# Fitting an antibody to the strands and loops of a YlzJ-like protein

This site on a YlzJ-like protein from Bacilli poses a problem of mixed chemistry. Hydrophobic side chains lie among acids, bases and exposed backbone, so a binder has to cover the greasy parts without stranding the polar ones. Our binder is an antibody Fv. Every structure and change in binding described here is a computational prediction, with nothing measured.

Target sequence: MILYTPLTQEEIFPEEENTNREYITYEGRSICVDKTAEGRYQLVQLLSTDPQDFLDDKFTPGRILP

Starting Fv: VH: EVQLVESGGGLVQPGRSLRLSCTASGFTLTYEYMSWVRQAPGKGLEWVAEINDGEGNIHTEYAESVKGRFTISRDDSKSIVYLQMNSLRTEDTALYYCTRTDFELIKETGTLYTYMDVWGKGTTVTVSS VL: DIQMTQSPSSVSASVGDRVTITCRASQSISSALNWYQQKPGKAPKLLIYAASNLQSGVPSRFSGSGSGTDFTLTISSLQPEDFASYFCQQENSTPYTFGGGTKVEME

Predicted complex (target, then binder):
């Protein structure tokens, strides 16, 4: 979808900063995470081909990994 | 000194309930994933349950053998993890260990690995008629 | 569930011997395998995580190798304090299953 507006794409749909994001494997799944100030990893997005994984609240965006 | 101390084990009849407690000291329980692992007499180790950190929504997972009967929970203000065991069976007889999960992201593989770095001494549960 | 088959179930060895213990997973677990030592009447103690990474404070005579389905724990020169049982555990997915254990005993 192309959004016609005087605003930039970033002002309408801010992109998350790539330099702070890591793509890692956790419990056999690819996930996108942010590192917290405390040195832990916060889940941003689950990248799975198994629909059951999206029902597992272990992989809920915002969850702090071990 | 990082330490886990389990309590609440005992001898009970089948169908009864027990609640195990795991008191944590030397670290802040709130930020840690915790598990219960059991060992039947003369047998190997069986993972029983896991609970995530106490910062957000609680997530729990269970071994199929205990699902629906056991509940793991946490009280971070008291630094205690619980295992509520309902409808106990003779096959639940075991030494029950409380464990802390630690982690490391290994850059070479891009994988977050986890392991049980701290174990308590365990508390014995015997389920017998 | 991922089954972990550990062999041998026991081994008799002397101080100074090289001891090798194997663990096989029923499906690939990449490198998500841990090794624990358990002495009689004691709780397990972590030795190795992620197949080959030595936990802090564990002597360098312990080493781990493998990836996928086949893993080994090696004690390069057995010491008196190493007579114990050893367990592998997969952490690839729940339930986190353990191997059946290997008892290392004095010959």
């Amino acid at each position: 979808m192309i959004l016609y507006t005087p605003l930039t794409q970033e002002e309408i749909f801010p992109e998350e900063e790539n330099t702070n994001r890591e793509y890692i494997t956790y419990e056999g799944r690819s996930i996108c995470v942010d590192k917290t100030a405390e040195g832990r990893y916060q889940l941003v997005q689950l990248l799975s081909t198994d629909p059951q994984d999206f029902l597992d609240d272990k992989f809920t965006p915002g969850r702090i990994l071990p | 000194e990082v330490q886990l101390v389990e309590s609440g084990g005992g001898l009970v009849q089948p169908g009864r309930s027990l609640r195990l407690s795991c008191t944590a000291s030397g670290f802040t329980l709130t930020y840690e994933y915790m598990s219960w692992v059991r060992q039947a007499p003369g047998k190997g180790l069986e993972w029983v349950a896991e609970i995530n950190d106490g910062e957000g929504n609680i997530h729990t997972e269970y071994a199929e053998s205990v699902k629906g009967r056991f509940t793991i929970s946490r009280d971070d203000s008291k630094s205690i993890v619980y295992l509520q065991m309902n409808s106990l069976r003779t096959e639940d007889t075991a030494l029950y260990y409380c464990t802390r999960t630690d982690f490391e992201l290994i850059k070479e593989t891009g994988t977050l690995y986890t392991y049980m770095d701290v174990w308590g001494k365990g508390t014995t549960v015997t389920v017998s008629s | 569930d991922i089954q972990m088959t550990q062999s041998p179930s026991s081994v008799s060895a002397s101080v100074g011997d090289r001891v090798t213990i194997t663990c096989r997973a029923s499906q690939s677990i990449s490198s998500a395998l841990n090794w624990y030592q358990q002495k009689p009447g004691k709780a397990p103690k972590l030795l190795i995580y992620a197949a080959s990474n030595l936990q802090s404070g564990v002597p360098s005579r312990f080493s781990g190798s493998g990836s996928g389905t086949d893993f080994t724990l090696t004690i390069s020169s057995l010491q008196p304090e190493d007579f114990a049982s050893y367990f592998c555990q997969q952490e690839n997915s729940t339930p986190y299953t353990f191997g059946g254990g290997t008892k290392v005993e004095m010959e």

Numbering runs sequentially along each chain. Binder residues are marked heavy or light, and all others belong to the target. Each variant is built on the baseline, the best design so far, and compared with it.

## Heavy Asn52→Thr

Heavy Asn52, in CDR-H2, only grazes Arg63. The threonine variant shows poorer predicted binding, so the starting design remains the baseline. The model cannot place this variant reliably, leaving no contacts to explain the loss.

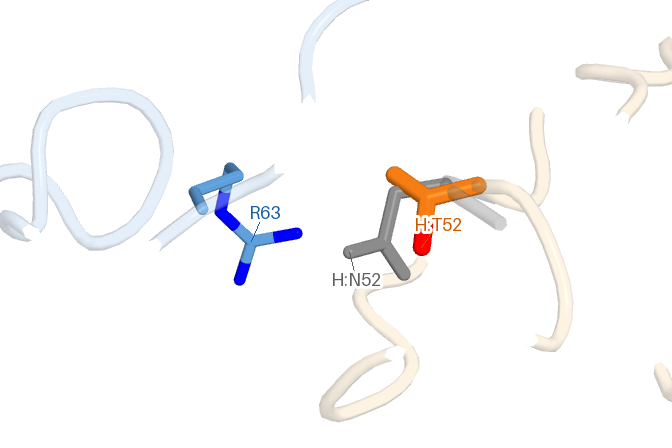
Heavy Asn52→Thr beside Arg63, with the old side chain gray, the new one orange and target residues blue. Throughout, dashed lines are the polar contacts of just the one model drawn; the description keeps to bonds found in a majority of the models.

## Heavy Tyr33→Val

In CDR-H1, heavy Tyr33 hydrogen-bonds to the Ile64 backbone and lies against Leu65 and Pro66. Valine appears highly beneficial to predicted binding and enters the baseline.

It keeps only the Pro66 contact, but heavy Asn52 now bonds to the backbone of both Ile64 and Pro66. Removing the ring probably lets this stretch settle against CDR-H2, outweighing a lost salt bridge between heavy Glu61 and Lys58.

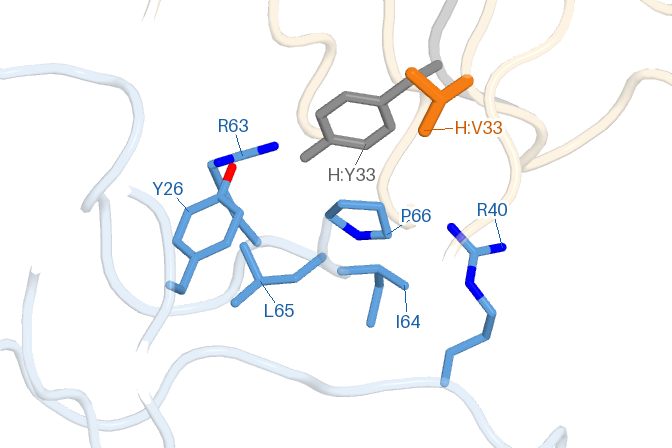
Heavy Tyr33→Val with Tyr26, Arg40 and the stretch from Arg63 to Pro66.

## Heavy Asn57→His + heavy Leu105→Tyr

Heavy Asn57 in CDR-H2 brushes Gly62, while heavy Leu105 in CDR-H3 rests on Ile24 and Tyr41. With both substitutions, interaction with the target is expected to be disfavoured, and neither is kept.

The histidine reaches Ile64 and the tyrosine retains both of leucine's partners, so the contacts offer no clear explanation. A rigid phenol may fit that patch less well, but either substitution could be responsible.

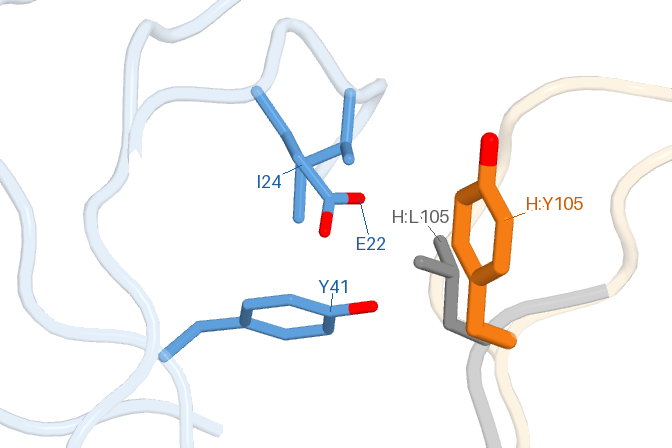
Heavy Leu105→Tyr with Glu22, Ile24 and Tyr41.

## Heavy Gly54→Pro + heavy Leu105→Trp

Heavy Gly54 in CDR-H2 just reaches Ile64, and heavy Leu105 covers Ile24 and Tyr41. The model says this pair greatly weakens the interface, so the baseline stands.

No dependable bound structure emerges. Proline could distort its loop and tryptophan could overfill leucine's place, but these are inferences from chemistry alone.

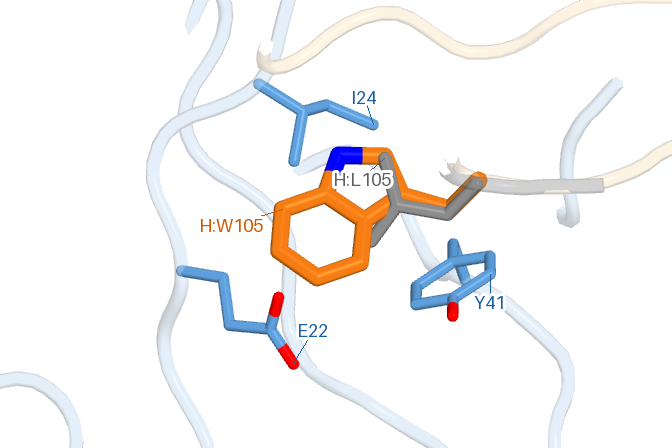
Heavy Leu105→Trp, laid onto the baseline's pose, with Glu22, Ile24 and Tyr41.

## Heavy Gly110→Lys + light Glu91→Lys

The binder changes at heavy Gly110 in CDR-H3, which pairs backbone to backbone with Thr25, and at light Glu91 in CDR-L3, which has no steady target partner. What follows is a predicted enhancement of binding, and both lysines are carried forward.

Heavy Lys110 preserves the backbone bond, and light Lys91 sits at the fringe of Glu27. Elsewhere, heavy Tyr31 settles against Arg40 and Ile64, and heavy Glu32 forms a salt bridge with Arg40. Replacing an acid with a base near Glu27 plausibly improves the electrostatics, although neither substitution can be credited alone.

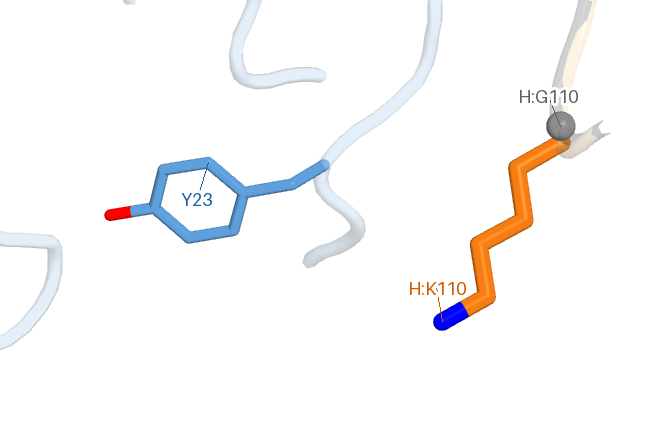
Heavy Gly110→Lys beside Tyr23.

## Heavy Leu105→Ser

Here heavy Leu105, the partner of Ile24 and Tyr41, is replaced by itself. The change sharply decreases the binder's computed affinity, and leucine stays.

Serine still touches Tyr41 and even hydrogen-bonds to it, but lets go of Ile24. The recently gained CDR-H1 contacts also disappear. This patch seems to need enough hydrocarbon to span both target residues, and a small hydroxyl group is poor compensation.

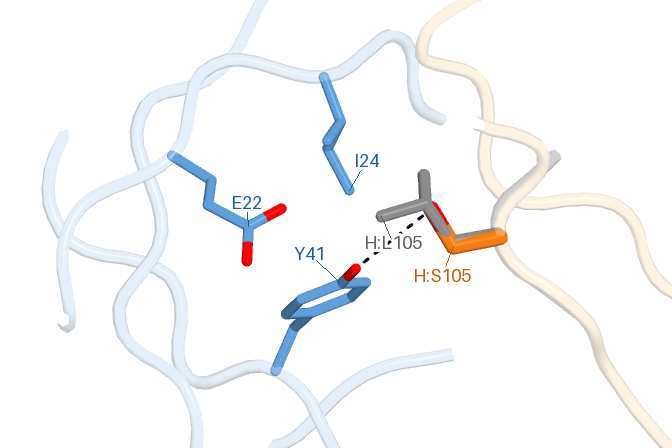
Heavy Leu105→Ser with Glu22, Ile24 and Tyr41.

## Heavy Phe103→Ile

Heavy Phe103 in CDR-H3 lies against Arg40, Tyr41 and Pro66. The isoleucine variant shows poorer modelled binding and is set aside.

Of those three partners only Pro66 remains, and Arg40 trades its salt bridge with heavy Glu32 for one with heavy Glu55. The broad ring probably ties the target's strand to its terminal loop in a way the shorter, branched side chain cannot.

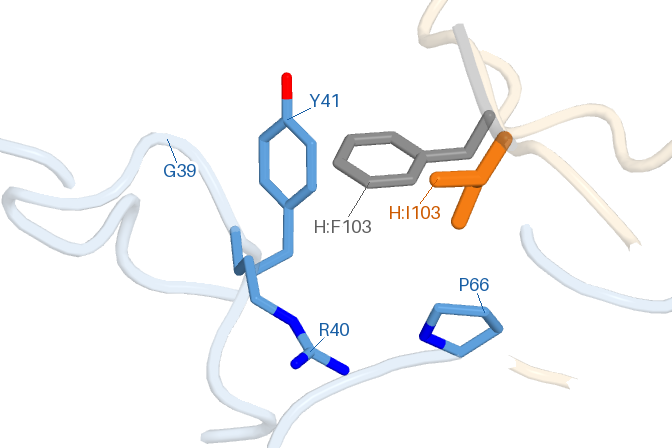
Heavy Phe103→Ile with Gly39, Arg40, Tyr41 and Pro66.

## Heavy Gly54→Asp

In the present baseline, heavy Gly54 makes no persistent contact with the target. Aspartate appears largely inconsequential for predicted binding, so glycine is retained.

The new residue leans on Arg63 and Ile64 and bonds to the Ile64 backbone, while heavy Leu112 loses Pro66. That loss and the cost of desolvating a carboxylate may cancel the gains.

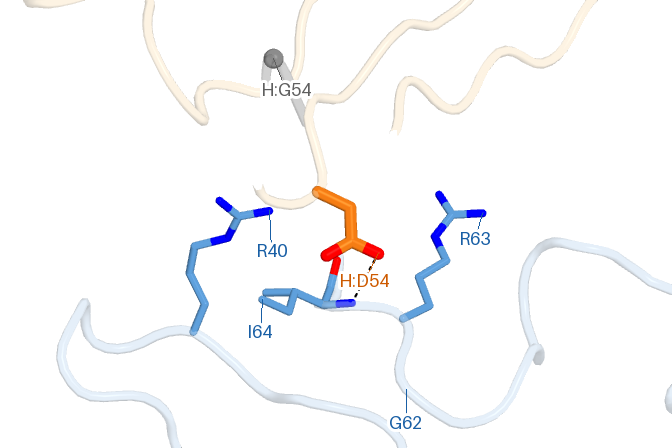
Heavy Gly54→Asp, with the old binder laid onto the new pose, near Arg40, Gly62, Arg63 and Ile64.

## Heavy Thr114→Leu + light Tyr96→Ile

Heavy Thr114 in CDR-H3 touches Pro66, and light Tyr96 in CDR-L3 both rests against Glu27 and hydrogen-bonds to it. In this variant, interaction is predicted to be disfavoured, and the baseline holds.

Leucine keeps the Pro66 contact, but isoleucine has no lasting partner, and the salt bridge from heavy Glu32 to Arg40 goes. Depriving Glu27 of a hydrogen-bond donor is a likely cost, though the bulkier leucine may contribute.

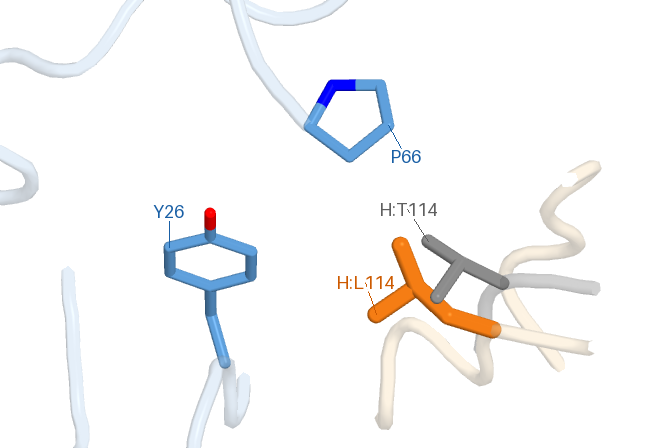
Heavy Thr114→Leu with Tyr26 and Pro66.

## Heavy Val33→Thr

Heavy Val33 makes a nonpolar contact with Pro66. The model says threonine strengthens the interface, and this variant becomes the baseline.

Threonine hydrogen-bonds to the Pro66 backbone, taking over from heavy Asn52, while heavy Leu112 regains Leu65 and releases Ile24. Being nearly valine's shape, threonine probably preserves the compact fit while offering a hydroxyl to the exposed backbone.

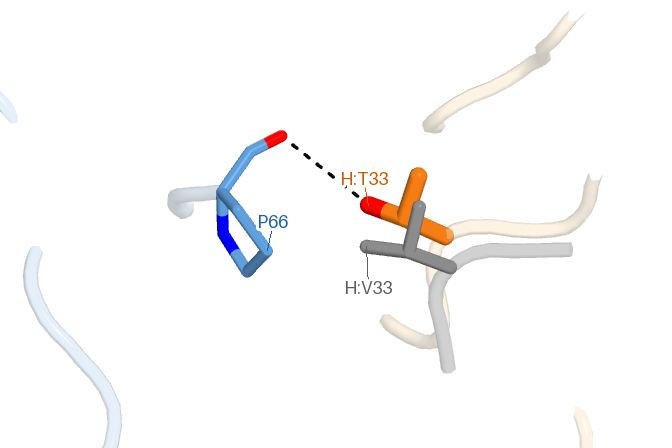
Heavy Val33→Thr beside Pro66.

## Light Tyr96→His

The next substitution puts histidine in place of light Tyr96, which lies on Glu27 and bonds to it. What follows is essentially no net effect on computed binding, and tyrosine stays.

Histidine gives up the packing but keeps the hydrogen bond. Taken with the isoleucine variant, this suggests that a polar partner for Glu27 matters more than the particular ring.

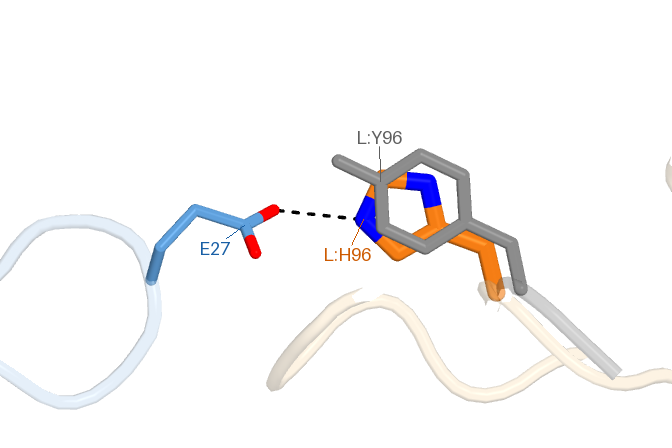
Light Tyr96→His beside Glu27.

## Heavy Thr101→Val + heavy Thr111→Pro

In CDR-H3, heavy Thr101 skims Pro66 and heavy Thr111 sits against Thr25. Together, the substitutions greatly decrease predicted affinity, and both are dropped.

Valine has no steady contact and proline scarcely reaches Thr25. A new salt bridge from heavy Lys110 to Glu22 does not compensate. Proline may strain the segment, since both its neighbours pair with the Thr25 backbone, but losing the hydroxyl of heavy Thr101 could also unsettle the loop.

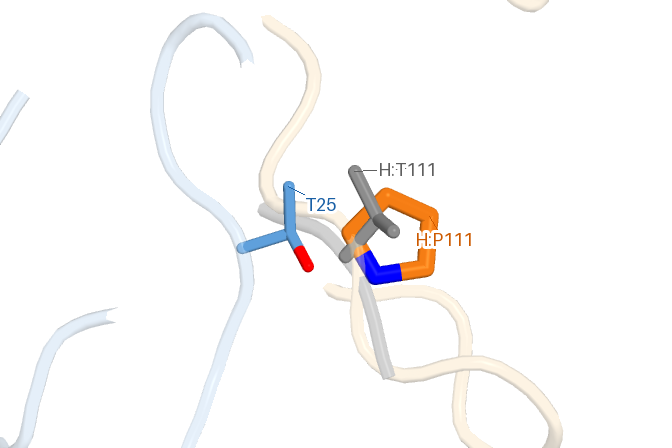
Heavy Thr111→Pro beside Thr25.

## Heavy Glu32→Ala + heavy His59→Glu

Heavy Glu32 in CDR-H1 pairs with Arg40. Heavy His59 in CDR-H2 bonds to Asp57 and nestles among Asp57, Lys58 and Arg63. The double variant shows poorer predicted binding and is not kept.

Alanine forfeits the Arg40 salt bridge. The new glutamate forms one with Arg63 but abandons Asp57 and Lys58. An acid may suit this mixed-charge cluster less well than histidine, although the two effects cannot be separated.

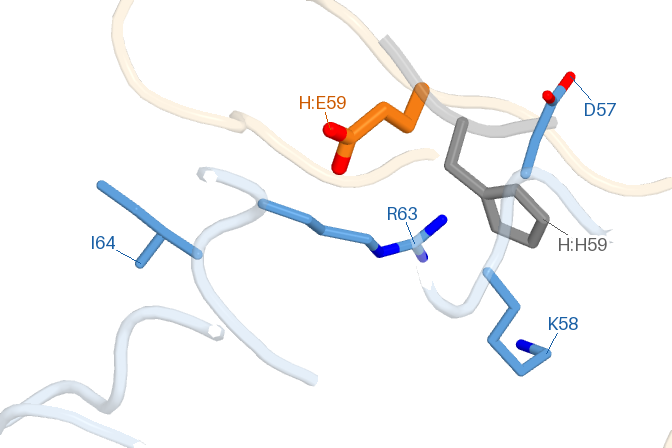
Heavy His59→Glu with Asp57, Lys58, Arg63 and Ile64.

## Heavy Asn57→Thr + heavy Lys110→Asn

Heavy Asn57 now bonds to the Gly62 backbone and touches Gly62 and Arg63, while heavy Lys110 pairs with the Thr25 backbone. With these substitutions, interaction is expected to be about unaffected, and the baseline is unchanged.

Threonine lies against Thr60 and Arg63. The new asparagine keeps the Thr25 pairing, touches Ile24 and bonds to the Tyr23 backbone. Both positions may be tolerant, or a gain at one may mask a loss at the other.

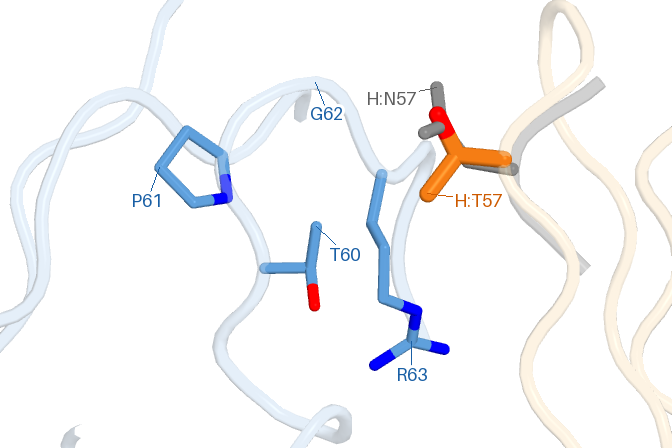
Heavy Asn57→Thr with Thr60, Pro61, Gly62 and Arg63.

## Heavy Tyr31→Arg + light Ser93→Asn

Heavy Tyr31 in CDR-H1 bonds through its backbone to Arg40 and lies across Arg40 and Ile64. Light Ser93 in CDR-L3 grazes Glu27. The model says the pair leaves the interface about as strong as before, and neither is adopted.

Arginine keeps both Arg40 contacts but loses Ile64, while asparagine bonds to Arg29. Heavy Asn52 loses its bonds to Arg63 and Ile64, so gains and losses plausibly balance.

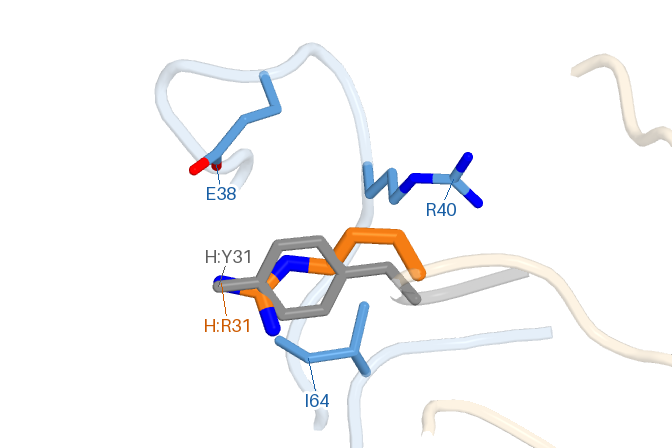
Heavy Tyr31→Arg with Glu38, Arg40 and Ile64.

## Heavy Tyr33→Thr + heavy Gly110→Lys + light Glu91→Lys

The best design carries these three substitutions. It is predicted to bind far better than the starting Fv, and its interface is modelled with confidence.

Final Fv: VH: EVQLVESGGGLVQPGRSLRLSCTASGFTLTYETMSWVRQAPGKGLEWVAEINDGEGNIHTEYAESVKGRFTISRDDSKSIVYLQMNSLRTEDTALYYCTRTDFELIKETKTLYTYMDVWGKGTTVTVSS VL: DIQMTQSPSSVSASVGDRVTITCRASQSISSALNWYQQKPGKAPKLLIYAASNLQSGVPSRFSGSGSGTDFTLTISSLQPEDFASYFCQQKNSTPYTFGGGTKVEME

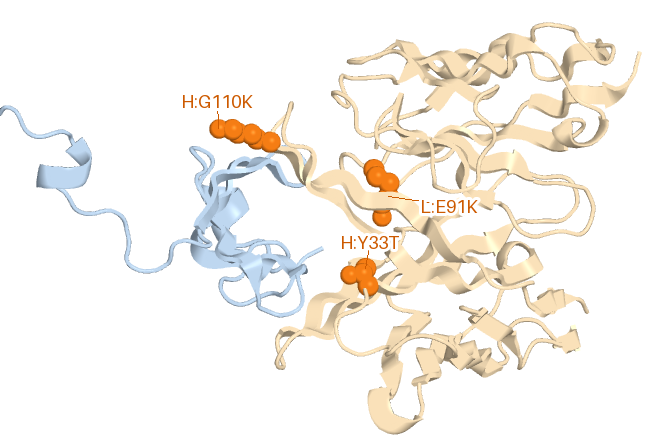
The whole final complex, with the target pale blue, the binder pale orange and side chains that differ from the start as orange spheres.

For this target, the predictions favour a CDR-H3 that lays nonpolar side chains across the site: leucine at heavy 105 for Ile24 and Tyr41, and an aromatic ring at heavy 103 for Arg40, Tyr41 and Pro66. Heavy 110 and 112 pair with the Thr25 backbone, and heavy Leu112, never varied, covers Tyr26, Tyr41 and Leu65.

Around that core, they favour a compact residue at heavy 33, preferably threonine for the Pro66 backbone, and asparagine at heavy 52. Evidence drawn mostly from paired substitutions also supports a hydrogen-bond donor at light 96, an acid at heavy 32, histidine at heavy 59 and the lysines at heavy 110 and light 91.

They argue against a bulky ring at heavy 33 and a small polar residue at heavy 105 and, less certainly, against large aromatics at heavy 105 or proline at heavy 54 or 111. Added hydrogen bonds and salt bridges seem to bring little when they cost the packing already in place.